# Swapping side chains on a nanobody against a VRR-NUC domain-containing protein

The target, a VRR-NUC domain-containing protein: MTTIKEKIPSEHHEQALFVQWFRRTYPGVLIHSIPNGGHRSKSAAVALKVEGTVAGIPDLFIPAWRLWIEMKRIKGGIVSPDQKKIIEYLKSVGYQVIVCKGFLHAKEQIEQFDVKK

The starting nanobody, numbered sequentially like the target: QVQLVESGGGLVQPGGSLRLSCAASGFTSSAISMGWFRQDPGKEREFVAALDSPEGRTAYADSVKGRFTISRDNAKNTLYLQMNNPKPEDTAVYYCARLIFFSEDLTPSDVNYWGQGTQVTVSS

Modelled complex:
């Protein structure tokens, strides 16, 4: 019955790999995470909402590039209605937004990103 | 730099067929969700079809379901729109699009990069 189960890496794992790579590759460029996931009690979730968190905000922000990044698992990641709404809003006010399915996809998208826009 | 170049547009008779191509450069298109939009003069671009990557899910506007098929050739880094049984109302400029995400209800704000467009005219 026991087989080696191949896990799809979590969004957290893929995000951590990407941030590590980004910081090595662009050491003078700030990348900032937005804590908007994970398991929380109801009271902690209510407190974060009162403090200004917004459902659907992308996971990472690079201020110098005006770029928001949503990290998803390699497979099975879904963009929620809240995320779609926020992505559309961020674009409407002048930011760029990318959605990346894992570290390698994110790396490729960053390497081709035109900062000079 | 990201470039999307459409080709294959032109005049087609109702009930015929036409295949649009979109050559992608500057990125690997098989890793990114792609789509087709179209635009009549004086109107906003409207969603036609989307292809999710790497899962290969597809979505179509109701007006083209069963007639149009989106596909890709990964070796050529090329996206296709097969247009079967086109109707006069399918006349438009067709745009290849690199999408922010896959969805069944996309709008132009969900697109990161556009192609230049190719005209399709369905004779009446």
């Amino acid at each position: 019955m026991t087989t080696i189960k191949e896990k799809i890496p979590s969004e957290h794992h893929e995000q951590a790999l990407f941030v590590q790579w980004f910081r090595r590759t662009y050491p003078g460029v700030l990348i900032h995470s937005i804590p908007n996931g994970g398991h929380r009690s109801k009271s902690a979730a209510v407190a974060l909402k009162v403090e200004g968190t917004v459902a659907g905000i992308p996971d990472l922000f690079i201020p110098a590039w005006r770029l928001w990044i949503e990290m998803k698992r390699i497979k099975g990641g879904i963009v929620s209605p809240d995320q779609k709404k926020i992505i559309e809003y961020l674009k409407s006010v002048g930011y760029q937004v990318i959605v990346c399915k894992g570290f390698l996809h994110a790396k490729e998208q960053i390497e081709q990103f035109d900062v000079k826009k | 730099q990201v470039q999307l170049v459409e080709s294959g547009g032109g005049l087609v008779q109702p009930g015929g067929s036409l295949r649009l191509s979109c050559a992608a450069s500057g990125f690997t298109s098989s890793a990114i969700s792609m789509g087709w939009f179209r635009q009549d003069p004086g109107k906003e671009r409207e969603f036609v079809a989307a292809l999710d990557s790497p899962e290969g899910r597809t979505a179509y506007a109701d007006s083209v379901k069963g007639r149009f098929t989106i596909s890709r050739d990964n070796a050529k880094n090329t996206l296709y729109l097969q247009m079967n049984n086109p109707k006069p109302e399918d006349t438009a400029v067709y745009y290849c699009a690199r999408l922010i995400f896959f969805s069944e209800d996309l709008t132009p704000s969900d697109v990161n990069y556009w192609g230049q467009g190719t005209q399709v005219t369905v004779s009446s």

All structures and binding outcomes here are computational predictions, not measurements.

## CDR3 and target residues K84 to K91

D105R, compared with the starting design, is predicted to reduce affinity for the target. The binder's D105, in CDR3, holds target K84 through a salt bridge and a backbone hydrogen bond. Arginine reverses the charge and may repel that lysine, though the variant cannot be placed reliably on the target. The starting design remains the baseline.

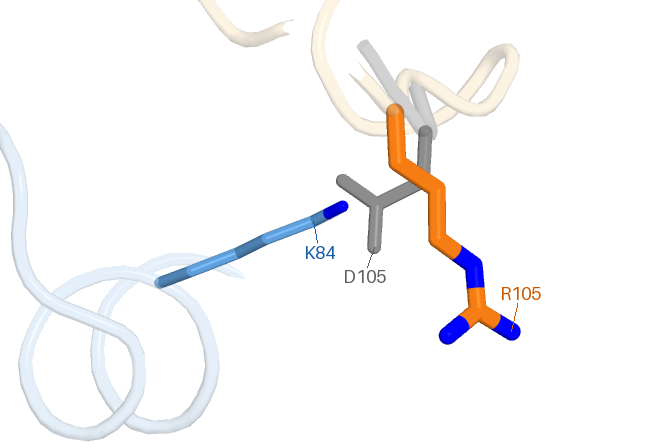
D105R beside target K84, with the old side chain in gray, the new one in orange and the target in blue. In every panel, a dashed line is a polar contact in that particular model; the description keeps to bonds found in a majority of the models.

With T28L, F101M and D105E, the modelled complex seems far more loosely bound. In the baseline, the binder's T28 in CDR1 hydrogen-bonds to target E108, and its F101 in CDR3 rests against target V79, K84 and I87. The swaps remove a hydroxyl, replace an aromatic ring and lengthen the acid that pairs with K84. Without a dependable structure, no one swap can be blamed.

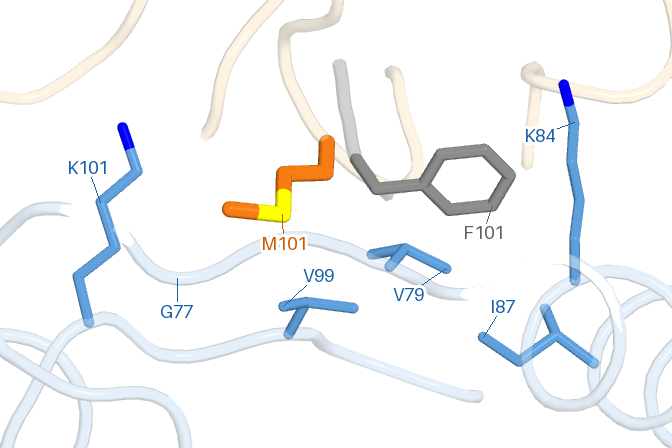
F101M among target V79, K84, I87 and V99.

After I100T, the binder is expected to hold the target more tightly than the baseline does. Isoleucine at this CDR3 position lies against target I87, K91 and V99. Threonine keeps only the K91 contact but adds a hydrogen bond to it, which suggests that a small polar partner for the lysine is worth more here than extra hydrophobic surface. I100T joins the baseline.

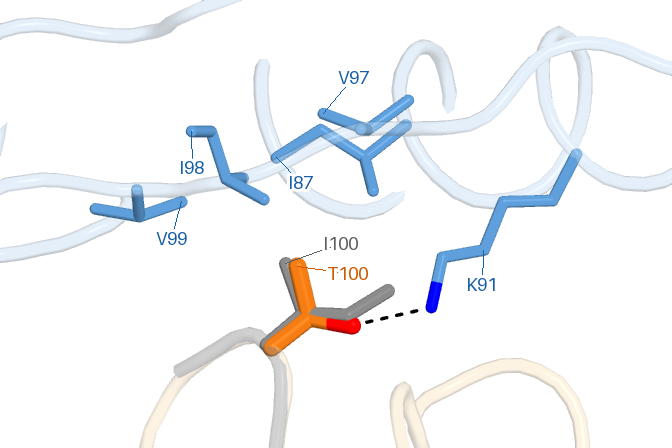
I100T with target I87, K91 and V97 to V99.

## CDR1, CDR2 and the surface around target K101

Next come S33W, S53D and S109Q, and predicted affinity worsens sharply. In the baseline, the binder's S33 in CDR1 grazes target K101, while its S53 in CDR2 and S109 in CDR3 make backbone hydrogen bonds with target K101 and K91, respectively. Replacing three small serines could crowd the interface, but the model is too uncertain to show it.

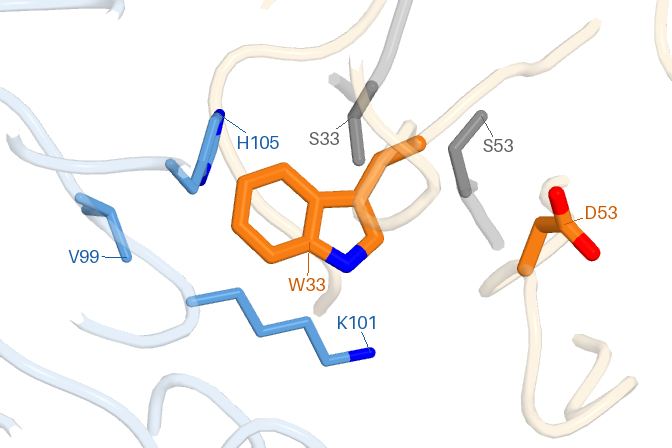
S33W and S53D near target V99, K101 and H105.

With F27L, I32P and T100Y on the binder, computed affinity falls far below the baseline. Before the swaps, the CDR1 residue F27 brushes target Q112, and nearby I32 leans on target Q109. Proline might distort that loop, and tyrosine might be too long to reproduce threonine's hydrogen bond to target K91. No reliable binding arrangement emerges to separate these possibilities.

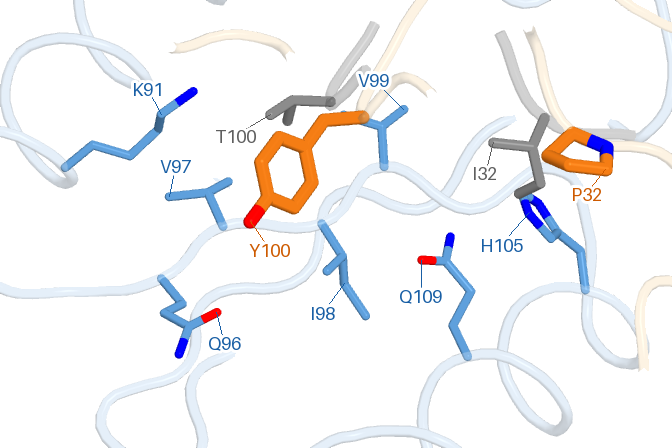
T100Y and I32P with target K91, V99, H105 and Q109.

The D52E variant is predicted to be a stronger binder than the baseline. Aspartate at this CDR2 position already forms a salt bridge with target K101. Glutamate keeps the bridge and also lies against the lysine, probably thanks to its extra methylene.

Contacts move elsewhere too. The binder's T28 and A31 gain backbone hydrogen bonds with target Q112 and H105, respectively, and A31 shifts its packing from H105 to target E108. The binder's S53 loses its bond to K101, and its V2 leaves Q112. D52E is carried forward with I100T.

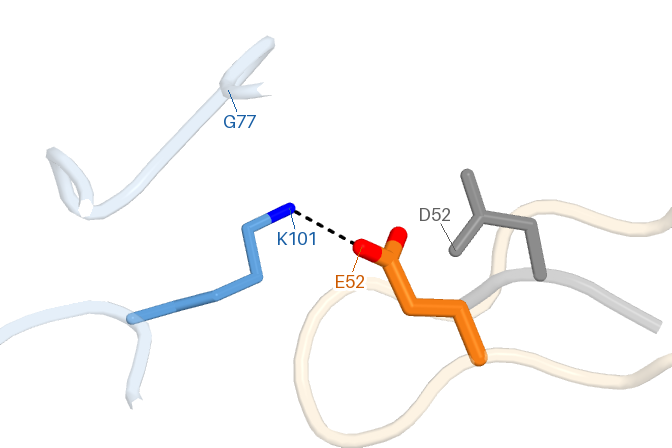
D52E beside target G77 and K101.

A31S, compared with this baseline, is predicted to roughly preserve affinity. Serine in CDR1 keeps the backbone hydrogen bond to target H105 and trades alanine's packing against target E108 for a hydrogen bond to target Q112. The exchange appears about even, and the baseline keeps alanine.

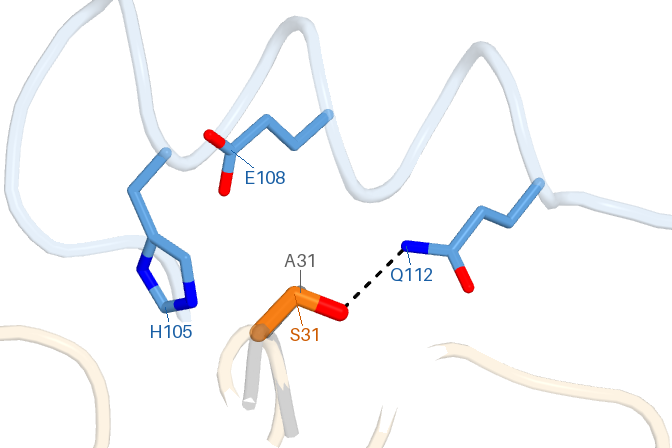
A31S with target H105, E108 and Q112.

With R57S, the modelled complex seems much more loosely bound. The binder's R57, in CDR2, sits near the like charge of target K101, but it also rests on target G76 and hydrogen-bonds to the backbone of G77. Serine makes no lasting contact, and the binder's E52, E55 and F101 lose packing against target K101, K75 and I87, respectively. Arginine's reach to the target loop apparently outweighs any repulsion, and it stays.

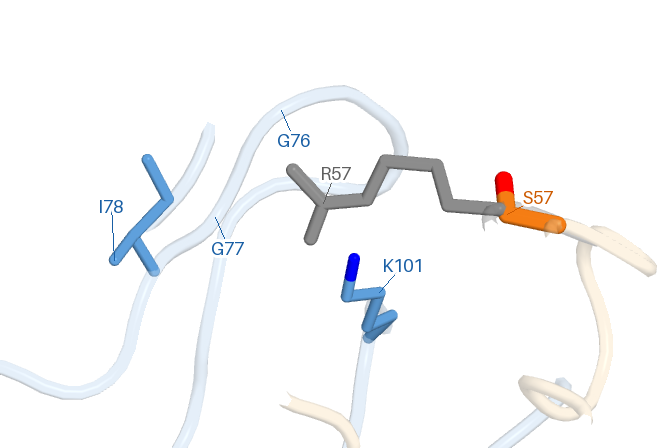
R57S near target G76, G77, I78 and K101.

After S29V, S33D and F101Y, the binder is expected to grip the target more tightly than the baseline does. Binder position 29 has no stable contact before or after. The new D33 forms a salt bridge with target K101, where serine had no steady partner, and the binder's Y101 covers the same target residues as phenylalanine did: V79, K84, I87 and V99.

The binder also shifts on the target. Its I32 now meets target H105, its S53 regains the bond to target K101, and its R98 hydrogen-bonds to target Q109. In exchange, its T28 loses the bond to Q112, and its A31 and E52 lose their packing. All three swaps enter the baseline, though this variant cannot divide the credit among them.

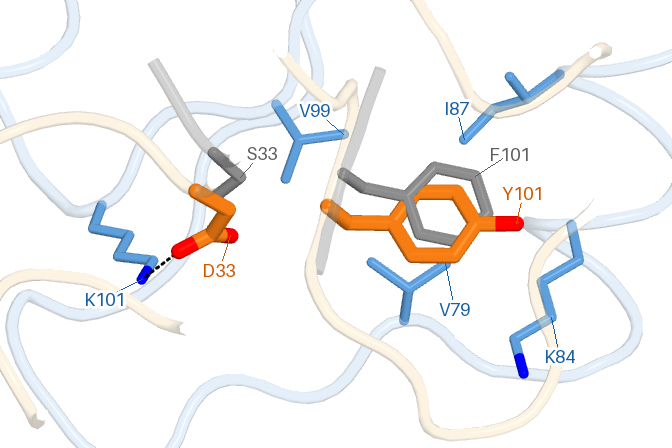
F101Y and S33D with target V79, K84, I87, V99 and K101.

Next is D33N, and predicted affinity worsens greatly. Asparagine is about the size of aspartate but neutral, and the salt bridge to target K101 dwindles to a glancing contact. This close comparison suggests that the negative charge itself matters at binder position 33. The baseline keeps aspartate.

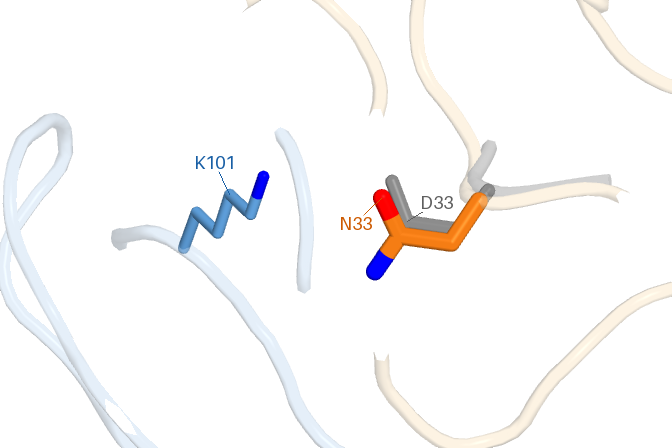
D33N beside target K101.

## The end of CDR3 and the start of CDR1

With S109R on the binder, computed affinity decreases relative to the baseline. Arginine keeps this CDR3 position's backbone hydrogen bond to target K91 and adds packing and a salt bridge with target E88. These contacts look favorable and do not explain the decline. Serine stays.

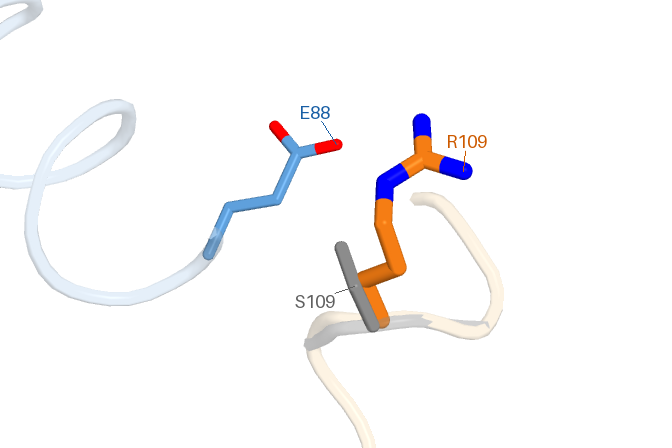
S109R beside target E88.

The variant carrying T100Y, D110L and N112A is predicted to be a far weaker binder than the baseline. The binder's T100 and N112 both hydrogen-bond to target K91, which its D110 only skims, and N112 also bonds to the backbone of target V97. Disrupting this polar cluster is a plausible cause, but the variant has no trustworthy structure. T100Y again arrives with other swaps, so its own effect is unknown.

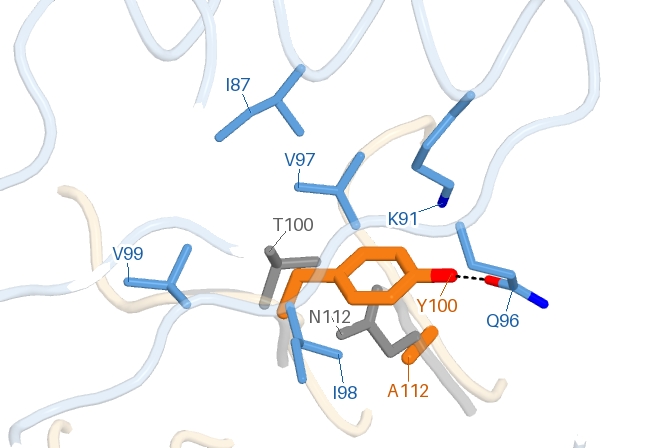
T100Y and N112A with target I87, K91 and Q96 to V99.

F27Q, S109A and N112M together are predicted to reduce affinity. Binder position 27 still just brushes target Q112, and A109 retains the backbone bond to target K91, which needs no hydroxyl. Methionine, however, loses asparagine's hydrogen bonds to target K91 and V97.

Elsewhere, the binder's T28 and A31 gain contacts with target Q112 and E108, while its I32 leaves target H105 and Q109 and its E55 loses a salt bridge to target K101. The missing asparagine is therefore only one candidate cause, and none of the swaps is kept.

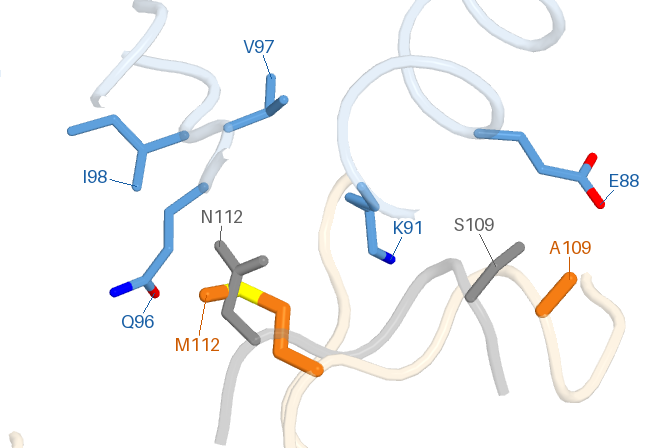
N112M and S109A with target E88, K91 and V97.

With F27H, the modelled complex seems far more loosely bound. Either ring makes only slight contact with target Q112. The binder's T100 gains packing against target K91, but its I32 loses contact with target H105 and its R98 loses a hydrogen bond to Q112. Phenylalanine may support the shape of CDR1 in a way that more polar side chains cannot, and it remains in the baseline.

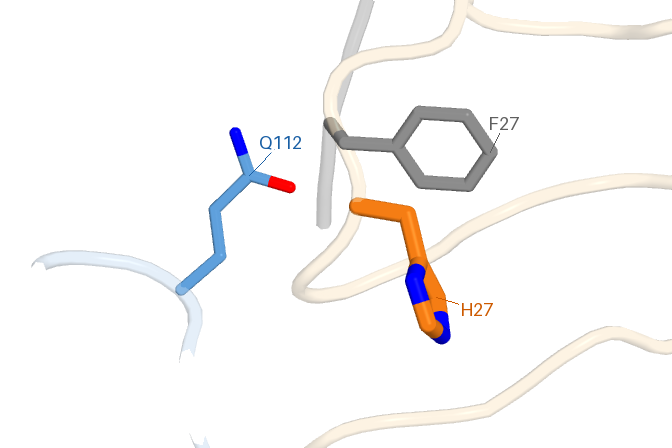
F27H beside target Q112.

After V111I, the binder is expected to hold on much more loosely than the baseline does. Both side chains at this CDR3 position hardly reach target K91, and the only other change is a new backbone hydrogen bond between the binder's G26 and target Q112. The contacts do not explain why one extra carbon costs so much. Valine stays.

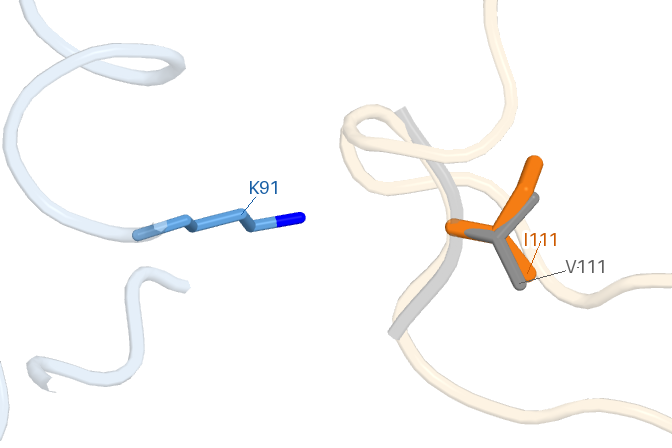
V111I beside target K91.

## The whole interface

The best design carries S29V, S33D, D52E, I100T and F101Y. It is predicted to bind far better than the starting nanobody, with moderate confidence in the modelled interface.

Its sequence: QVQLVESGGGLVQPGGSLRLSCAASGFTVSAIDMGWFRQDPGKEREFVAALESPEGRTAYADSVKGRFTISRDNAKNTLYLQMNNPKPEDTAVYYCARLTYFSEDLTPSDVNYWGQGTQVTVSS

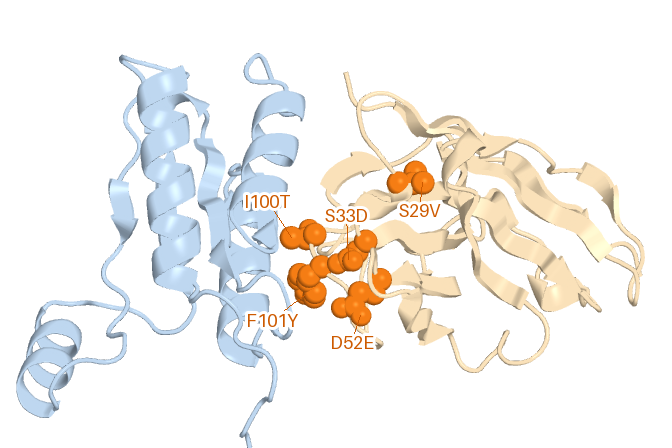
The final complex, with the target in pale blue, the binder in pale orange and the side chains that differ from the start as orange spheres.

Around target K101, the predictions favor acidic side chains on the binder. D33 and E55 form the salt bridges in the final model, S53 adds a backbone hydrogen bond, and glutamate is preferred to aspartate at position 52. Even so, the binder's positive R57 fares much better than serine.

Around target K91, they favor compact polar residues: the binder's T100, S109 and N112, the last also bonding to the backbone of target V97. An aromatic ring at binder position 101 covers target V79, K84, I87 and V99, while the binder's S103 hydrogen-bonds to K84. Along the target helix bearing H105, Q109 and Q112, the binder's I32 supplies hydrophobic packing, and its R98 and position 31, where alanine or serine will do, supply hydrogen bonds.

The predictions argue against neutralizing the binder's D33, cutting R57 back to serine, or placing arginine at position 105 or 109. They also favor leaving its F27 and V111 alone, although both have little direct contact with the target.